# Substitutions in a minibinder against a bacterial ABM domain

The site on this bacterial ABM domain-containing protein posed a problem of mixed chemistry. Its helices placed nonpolar alanine, isoleucine and leucine side chains beside charged glutamates and an arginine, so a binder had to cover greasy surface while leaving the charges paired or in water. All structures and binding outcomes here were computed, not measured.

Target sequence: MITVLASITVKDGSMEEFLRIFKENVSAVLAEEGCIEYYPAIDTRTDLPPQIYQENTVTIIEKWQSLAALKAHLATAHMLAYKEATASMLETLSLKILENA

Starting minibinder, 86 residues: MEEKVKEVFKKFRQFNYDELKEGVLNLFDELGVKKKDAPGVFAAIYALIKFGNAEAVEKVLKMQGVKSFKEFIDGLEEVLEKLKNQ

Structure prediction before any mutation:
Amino acid sequence: MITVLASITVKDGSMEEFLRIFKENVSAVLAEEGCIEYYPAIDTRTDLPPQIYQENTVTIIEKWQSLAALKAHLATAHMLAYKEATASMLETLSLKILENA
Amino acid sequence: MEEKVKEVFKKFRQFNYDELKEGVLNLFDELGVKKKDAPGVFAAIYALIKFGNAEAVEKVLKMQGVKSFKEFIDGLEEVLEKLKNQ
């Protein structure tokens, strides 16, 4: 089982449109073979140290049955369309690809 | 043909997301875009035309199985004409 945390910082003013594109694609992703979890999250302010808070940033929370399933996901037509549509909105993207310890 | 595409997209930009959605989703159904994929395809096409790389619209539609970009453009023009007359 593979866990992915994708950290995406978008250009100022792009968050609403980025989330619209992302959310409209979620049902197609959840229907993929090997997709266990897939949803966007944003930072929320708390009084809990040592919290890190990042503006204009979406964290994608994902779980996949295997690395092969994750790789197949990235090659789907709907993910390629998503990448094309959001490319101009991105400031940074980083991936953490994780397994149970 | 490229000039017609620019004209149709200029008209498209005069409407908001909610005004366009029903008509464009109906067009996608006619063009063979899978119903489960159509909302995401619409969101992508909308963003590409309104805010970004309008040139990529044909590429995205081809990836979704739309065989004729001309049929998309002609169909979209019909959607926009109906909205303008409301």

The starting binder laid helix 3 across target E17, I21, E24, E84 and A85. Helix 2 reached target R20 and E24, and helix 4 met target L80, A81 and E84. Each mutant carried one binder substitution and was compared with the baseline, meaning the best design up to that point.

## F28->L

Within the binder, F28->L sharply decreased predicted affinity. F28, in helix 2, had no lasting contact with the target, yet the mutant could not be placed reliably on it. The aromatic ring may have supported the binder's own fold.

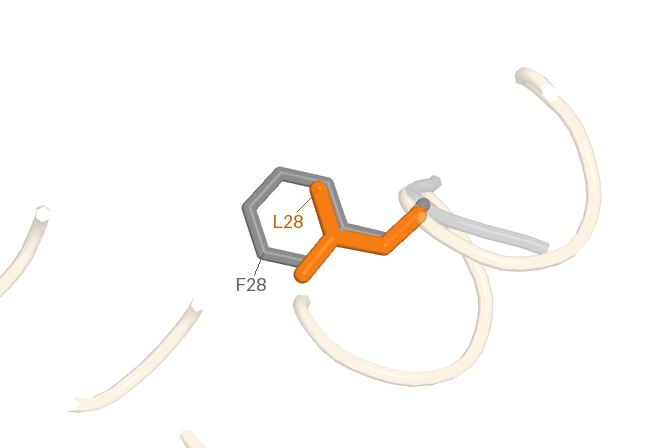
F28->L, with the old side chain gray and the new one orange; target residues, blue in other close-ups, are too distant to appear. Throughout, dashed lines are the polar contacts of just the one model drawn; the text counts only contacts that most of the models share.

## A47->L

Relative to the baseline, A47->L greatly reduced modelled binding. Alanine in helix 3 had rested against target E17 and I21, whereas leucine gave no dependable complex, suggesting too little room for its bulk.

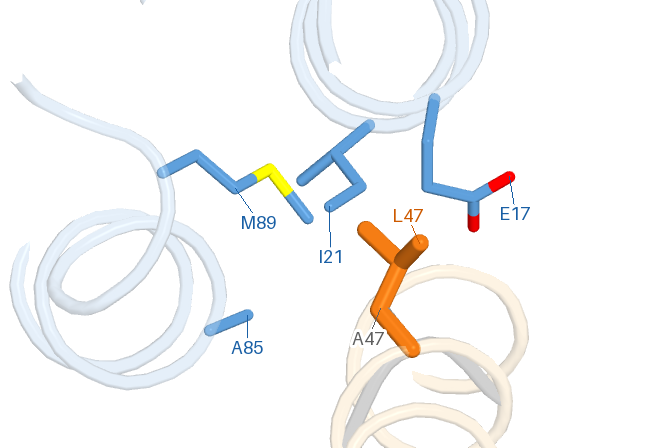
A47->L overlaid on the baseline pose, with target E17, I21, A85 and M89.

## N85->K

With N85->K, the binder was expected to bind about as tightly. Neither side chain at this helix 5 position engaged the target, so the added charge had no evident partner there.

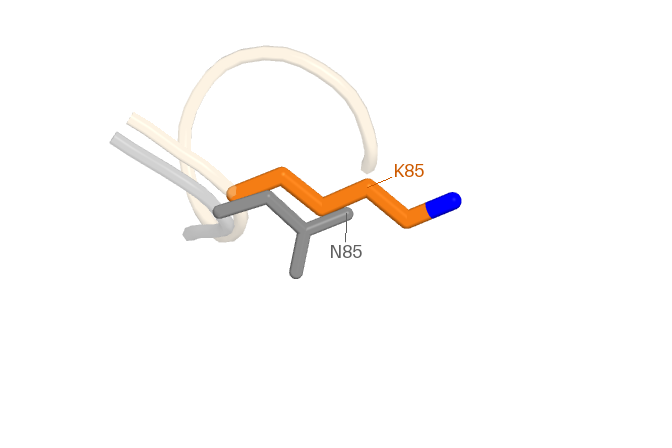
N85->K, with no target residue near enough to draw.

## M63->A

Taking on M63->A brought a large improvement in predicted binding, and this mutant became the baseline. Methionine in helix 4 had leaned on target L80, while alanine only grazed target A77 and L80. Binder Y17 also lost its hydrogen bond to target E24. These losses did not explain the gain, though a shorter side chain may have let the helix seat more comfortably.

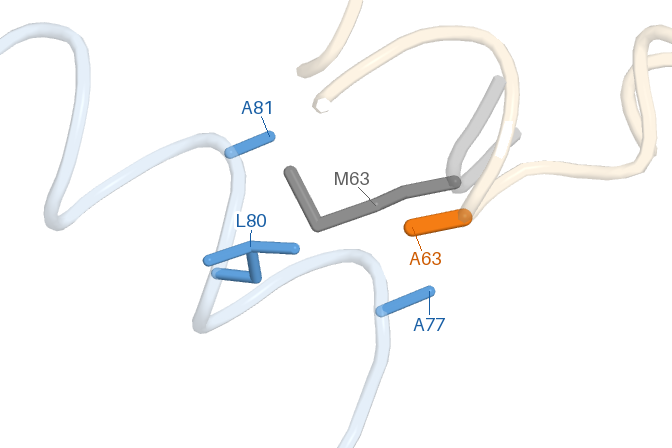
M63->A beside target A77, L80 and A81.

## F51->V

The F51->V substitution increased predicted affinity and was carried forward. The helix 3 phenylalanine had lain against target E17, whereas valine made no persistent contact. Removing a nonpolar ring from beside a carboxylate plausibly left that charge better access to water or a polar partner.

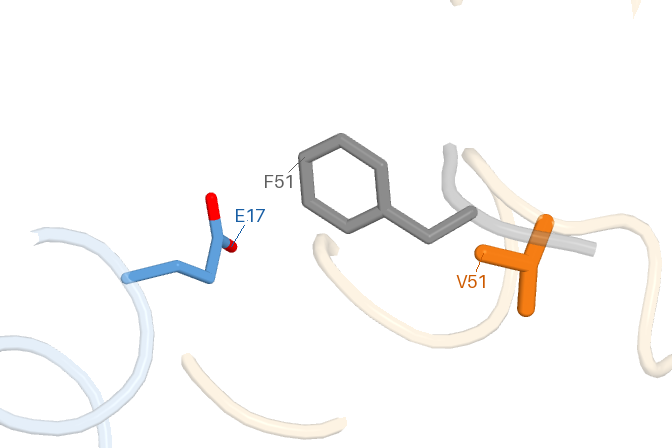
F51->V beside target E17.

## V51->Q

Against the valine baseline, V51->Q improved computed binding and was kept. Where valine had been unengaged, glutamine hydrogen-bonded to the backbone of target A85. Its reach and polar amide probably accounted for the gain, which came even though binder K50 now sat near the similarly charged target R20.

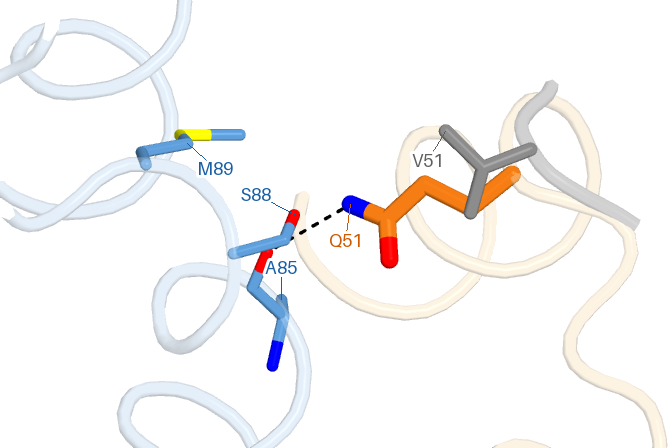
V51->Q with target A85, S88 and M89.

## A47->H

With A47->H, the binder was expected to bind far less tightly. The baseline alanine touched target I21, and histidine also reached target E17, A85 and M89. Binder D37, A63 and Q64 gained contacts as well. However, binder K50 lost its salt bridge to target E17, Q51 its bond to target A85, and A56 its packing against target E84. The ring seemed to fit only by rearranging the interface.

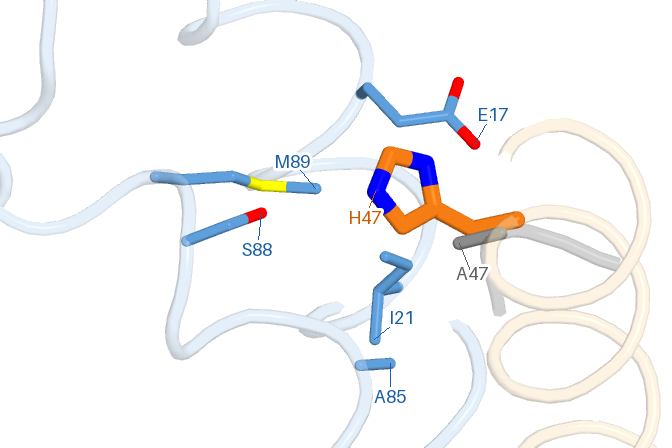
A47->H among target E17, I21, A85, S88 and M89.

## V41->I

Adopting V41->I produced essentially no change in predicted binding. Valine in helix 3 had stayed clear of the target, and isoleucine merely brushed target H78 and A81, probably burying too little surface to matter.

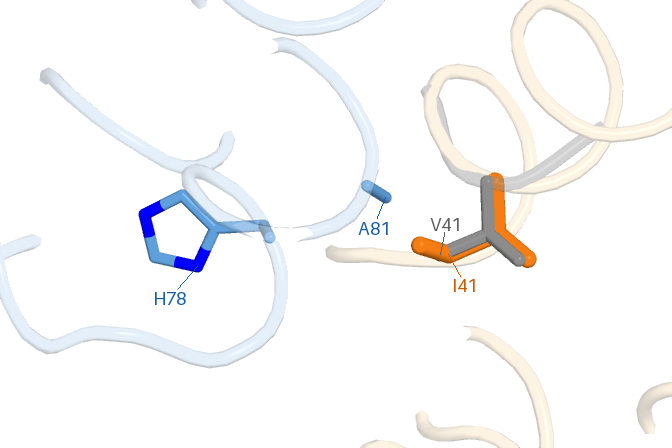
V41->I near target H78 and A81.

## A56->G

The A56->G substitution did not appreciably alter predicted affinity. Alanine in helix 4 had packed against target E84, which glycine scarcely reached, while binder D37 settled against target H78. The methyl group appeared dispensable.

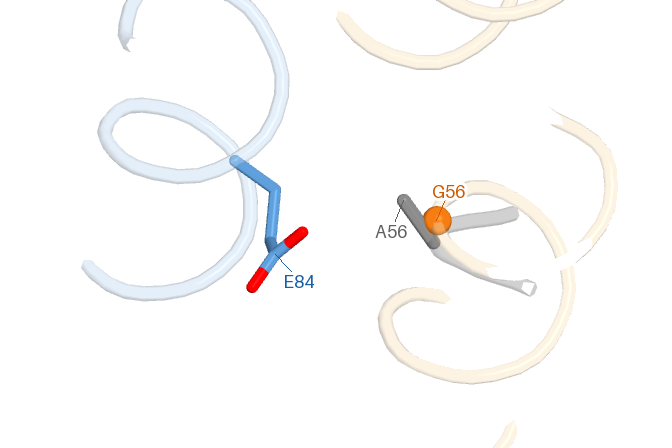
A56->G beside target E84.

## A56->L

Compared with the baseline, A56->L reduced modelled binding. Although larger than alanine, leucine only skimmed target E84, and binder L48 and K59 stopped packing against that glutamate. Since glycine had been tolerated, the likely problem was extra bulk disturbing the neighbours.

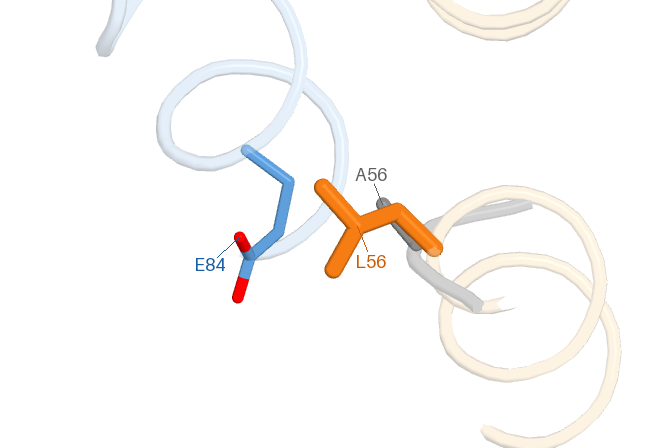
A56->L beside target E84.

## F15->Y

With F15->Y, the binder was expected to hold on about as tightly. This loop position stayed off the target with either ring. Binder K50 was no longer close to target R20, but separating those positive charges brought no evident benefit.

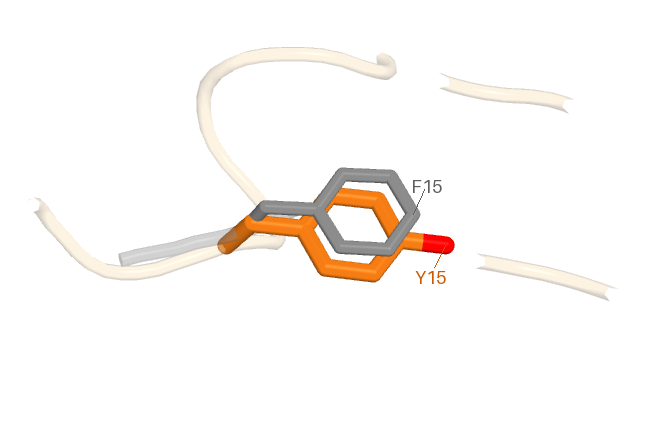
F15->Y, with no target residue within drawing range.

## D37->E

Taking on D37->E left computed binding about the same. Aspartate in helix 3 had lightly touched target A28 and H78, while the longer glutamate lay against that histidine and hydrogen-bonded to it. The new bond may have done little more than replace bonds to water.

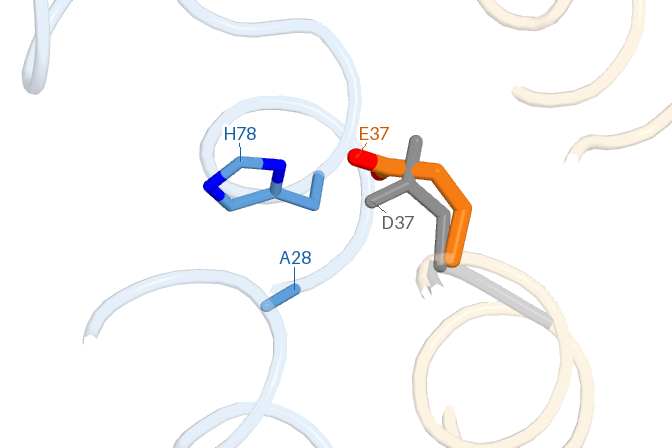
D37->E with target A28 and H78.

## K59->R

Within the binder, K59->R made no real difference to predicted affinity. Arginine in helix 4 kept the salt bridge to target E84 but gave up lysine's packing against target L80 and E84. The charge pairing therefore seemed more relevant than the side chain's shape.

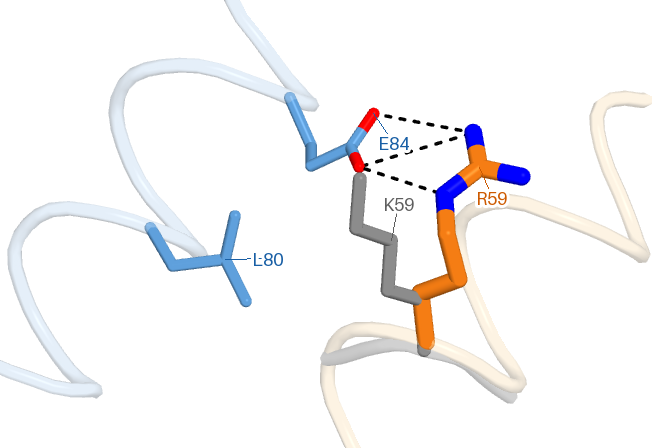
K59->R with target L80 and E84.

## Y17->W

Relative to the baseline, Y17->W did essentially nothing to modelled binding. Tyrosine in helix 2 had rested on target R20, and tryptophan also covered target E24. Binder K21 lost its salt bridge to that glutamate, so the two effects may have cancelled.

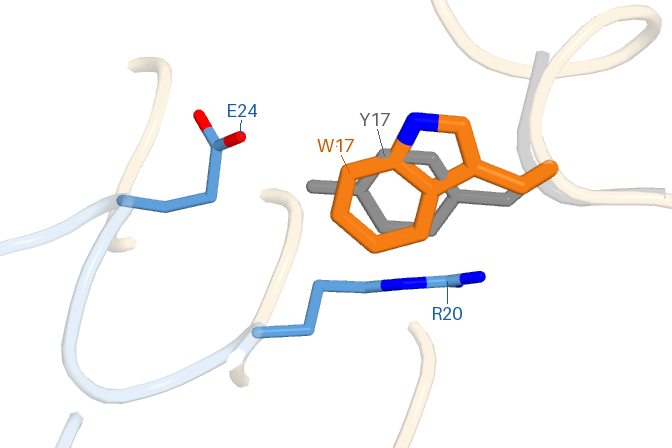
Y17->W with target R20 and E24.

## G40->Q

With G40->Q, the binder was expected to bind much less tightly. Glycine in helix 3 had formed a hydrogen bond with target E24, backbone to backbone. Glutamine replaced this with simple packing, and the salt bridge from binder K21 to the same glutamate disappeared. Adding a side chain probably blocked the close approach that glycine allowed.

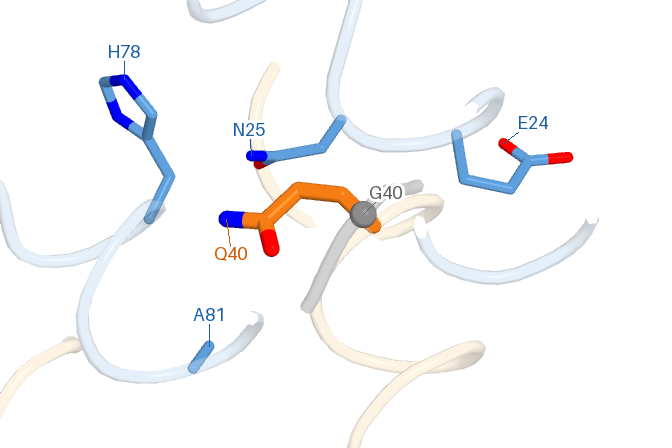
G40->Q among target E24, N25, H78 and A81.

## A43->I

Adopting A43->I resulted in a large loss of predicted binding. Alanine in helix 3 had nestled against target I21 and E24, whereas the mutant had no convincing bound arrangement. Isoleucine, which branches close to the backbone, was likely too wide.

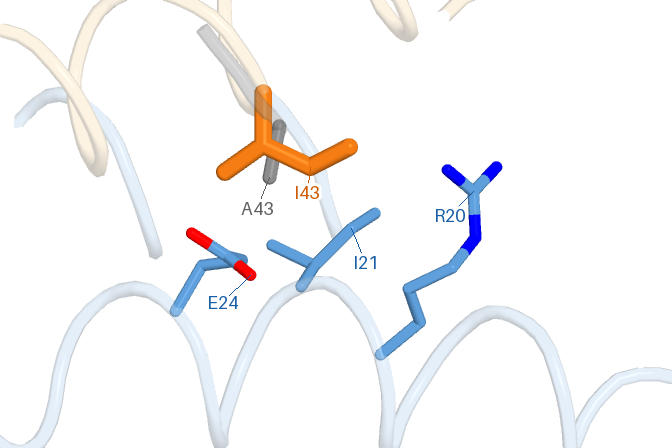
A43->I with target R20, I21 and E24.

## A47->E

The A47->E substitution decreased predicted affinity. Glutamate kept alanine's contact with target I21 and added target A85 and M89, while binder Q51 gained a hydrogen bond to target S88. It also put negative charge near target E17. Repulsion may have contributed, but size was the likelier cause shared with leucine and histidine. The contacts did not establish why glutamate cost less than they had.

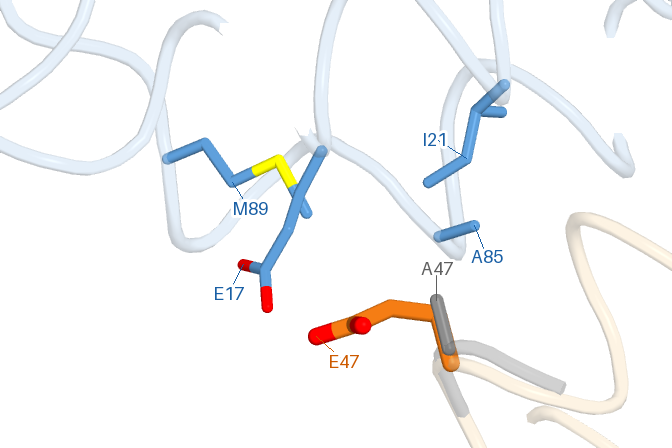
A47->E among target E17, I21, A85 and M89.

## L48->G

Set against the baseline, L48->G severely reduced computed binding. Leucine in helix 3 had covered target E84 and A85, and with glycine no reliable complex emerged. Lost nonpolar packing, a more flexible helix, or both could have been responsible.

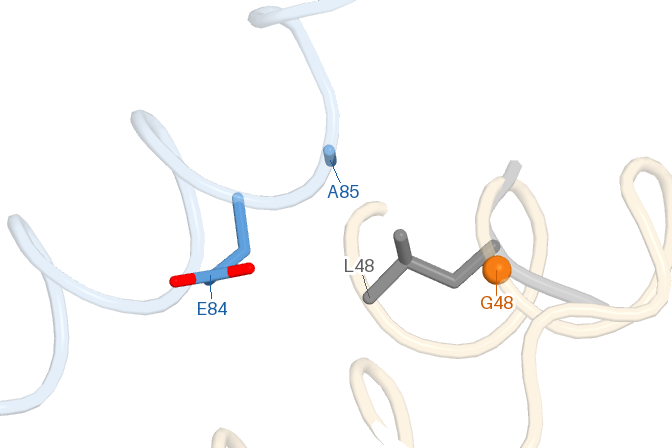
L48->G overlaid on the baseline pose, with target E84 and A85.

## V60->F

With V60->F, the binder was expected to bind far more weakly. Valine in helix 4 had fitted against target A81 and E84, whereas the mutant's position on the target was uncertain. The ring probably exceeded the space between the helices.

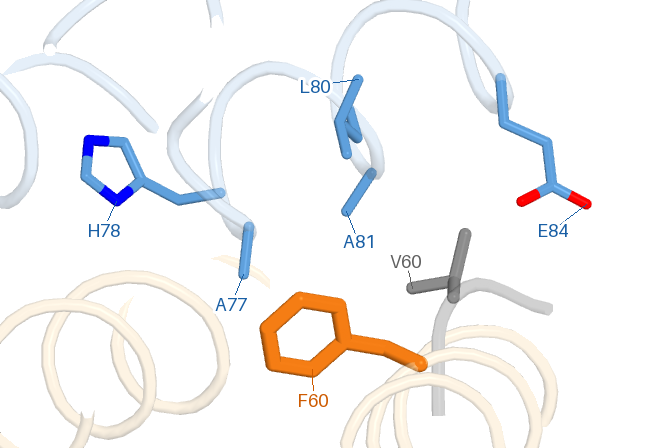
V60->F among target A77, H78, L80, A81 and E84.

## M63->A + F51->Q

The best design of the series carried M63->A + F51->Q, the latter reached by way of valine. Its complex was modelled with confidence, and its predicted binding was far better than that of the starting design.

Final sequence: MEEKVKEVFKKFRQFNYDELKEGVLNLFDELGVKKKDAPGVFAAIYALIKQGNAEAVEKVLKAQGVKSFKEFIDGLEEVLEKLKNQ

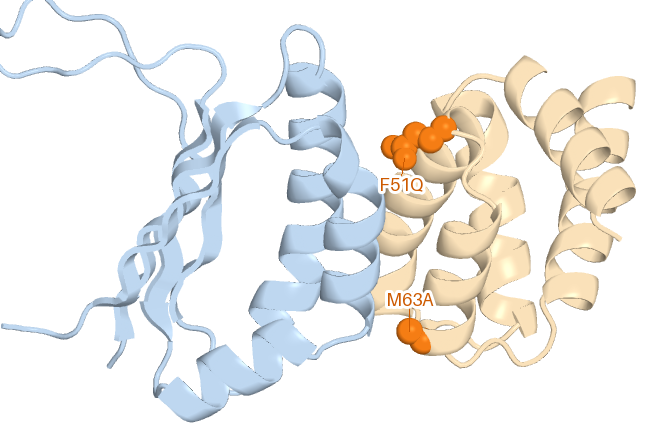
The whole final complex, with the target pale blue, the binder pale orange and the side chains from M63->A + F51->Q as orange spheres.

## What the predictions favored

The predictions favored a close fit of binder helices 3 and 4, built largely from small side chains. Binder G40 met the backbone of target E24, A43 and A47 lay against target I21, A44 and V60 against target A81, and A63 against target A77. Longer side chains suited particular places: a nonpolar leucine at binder position 48, over target E84 and A85, and a polar glutamine at 51, bonded to the target backbone.

Around this patch, binder K21, K50 and K59 paired with target E24, E17 and E84, respectively, with arginine serving about as well at 59. Either tyrosine or tryptophan at binder position 17 could cover target R20.

The predictions disfavored the larger side chains tried at binder positions 40, 43, 47, 56 and 60, along with methionine at 63, the nonpolar residues tried at 51, glycine at 48 and leucine in place of F28. Extra contacts alone were a poor guide, since modelled binding appeared to depend more on keeping the helices closely seated.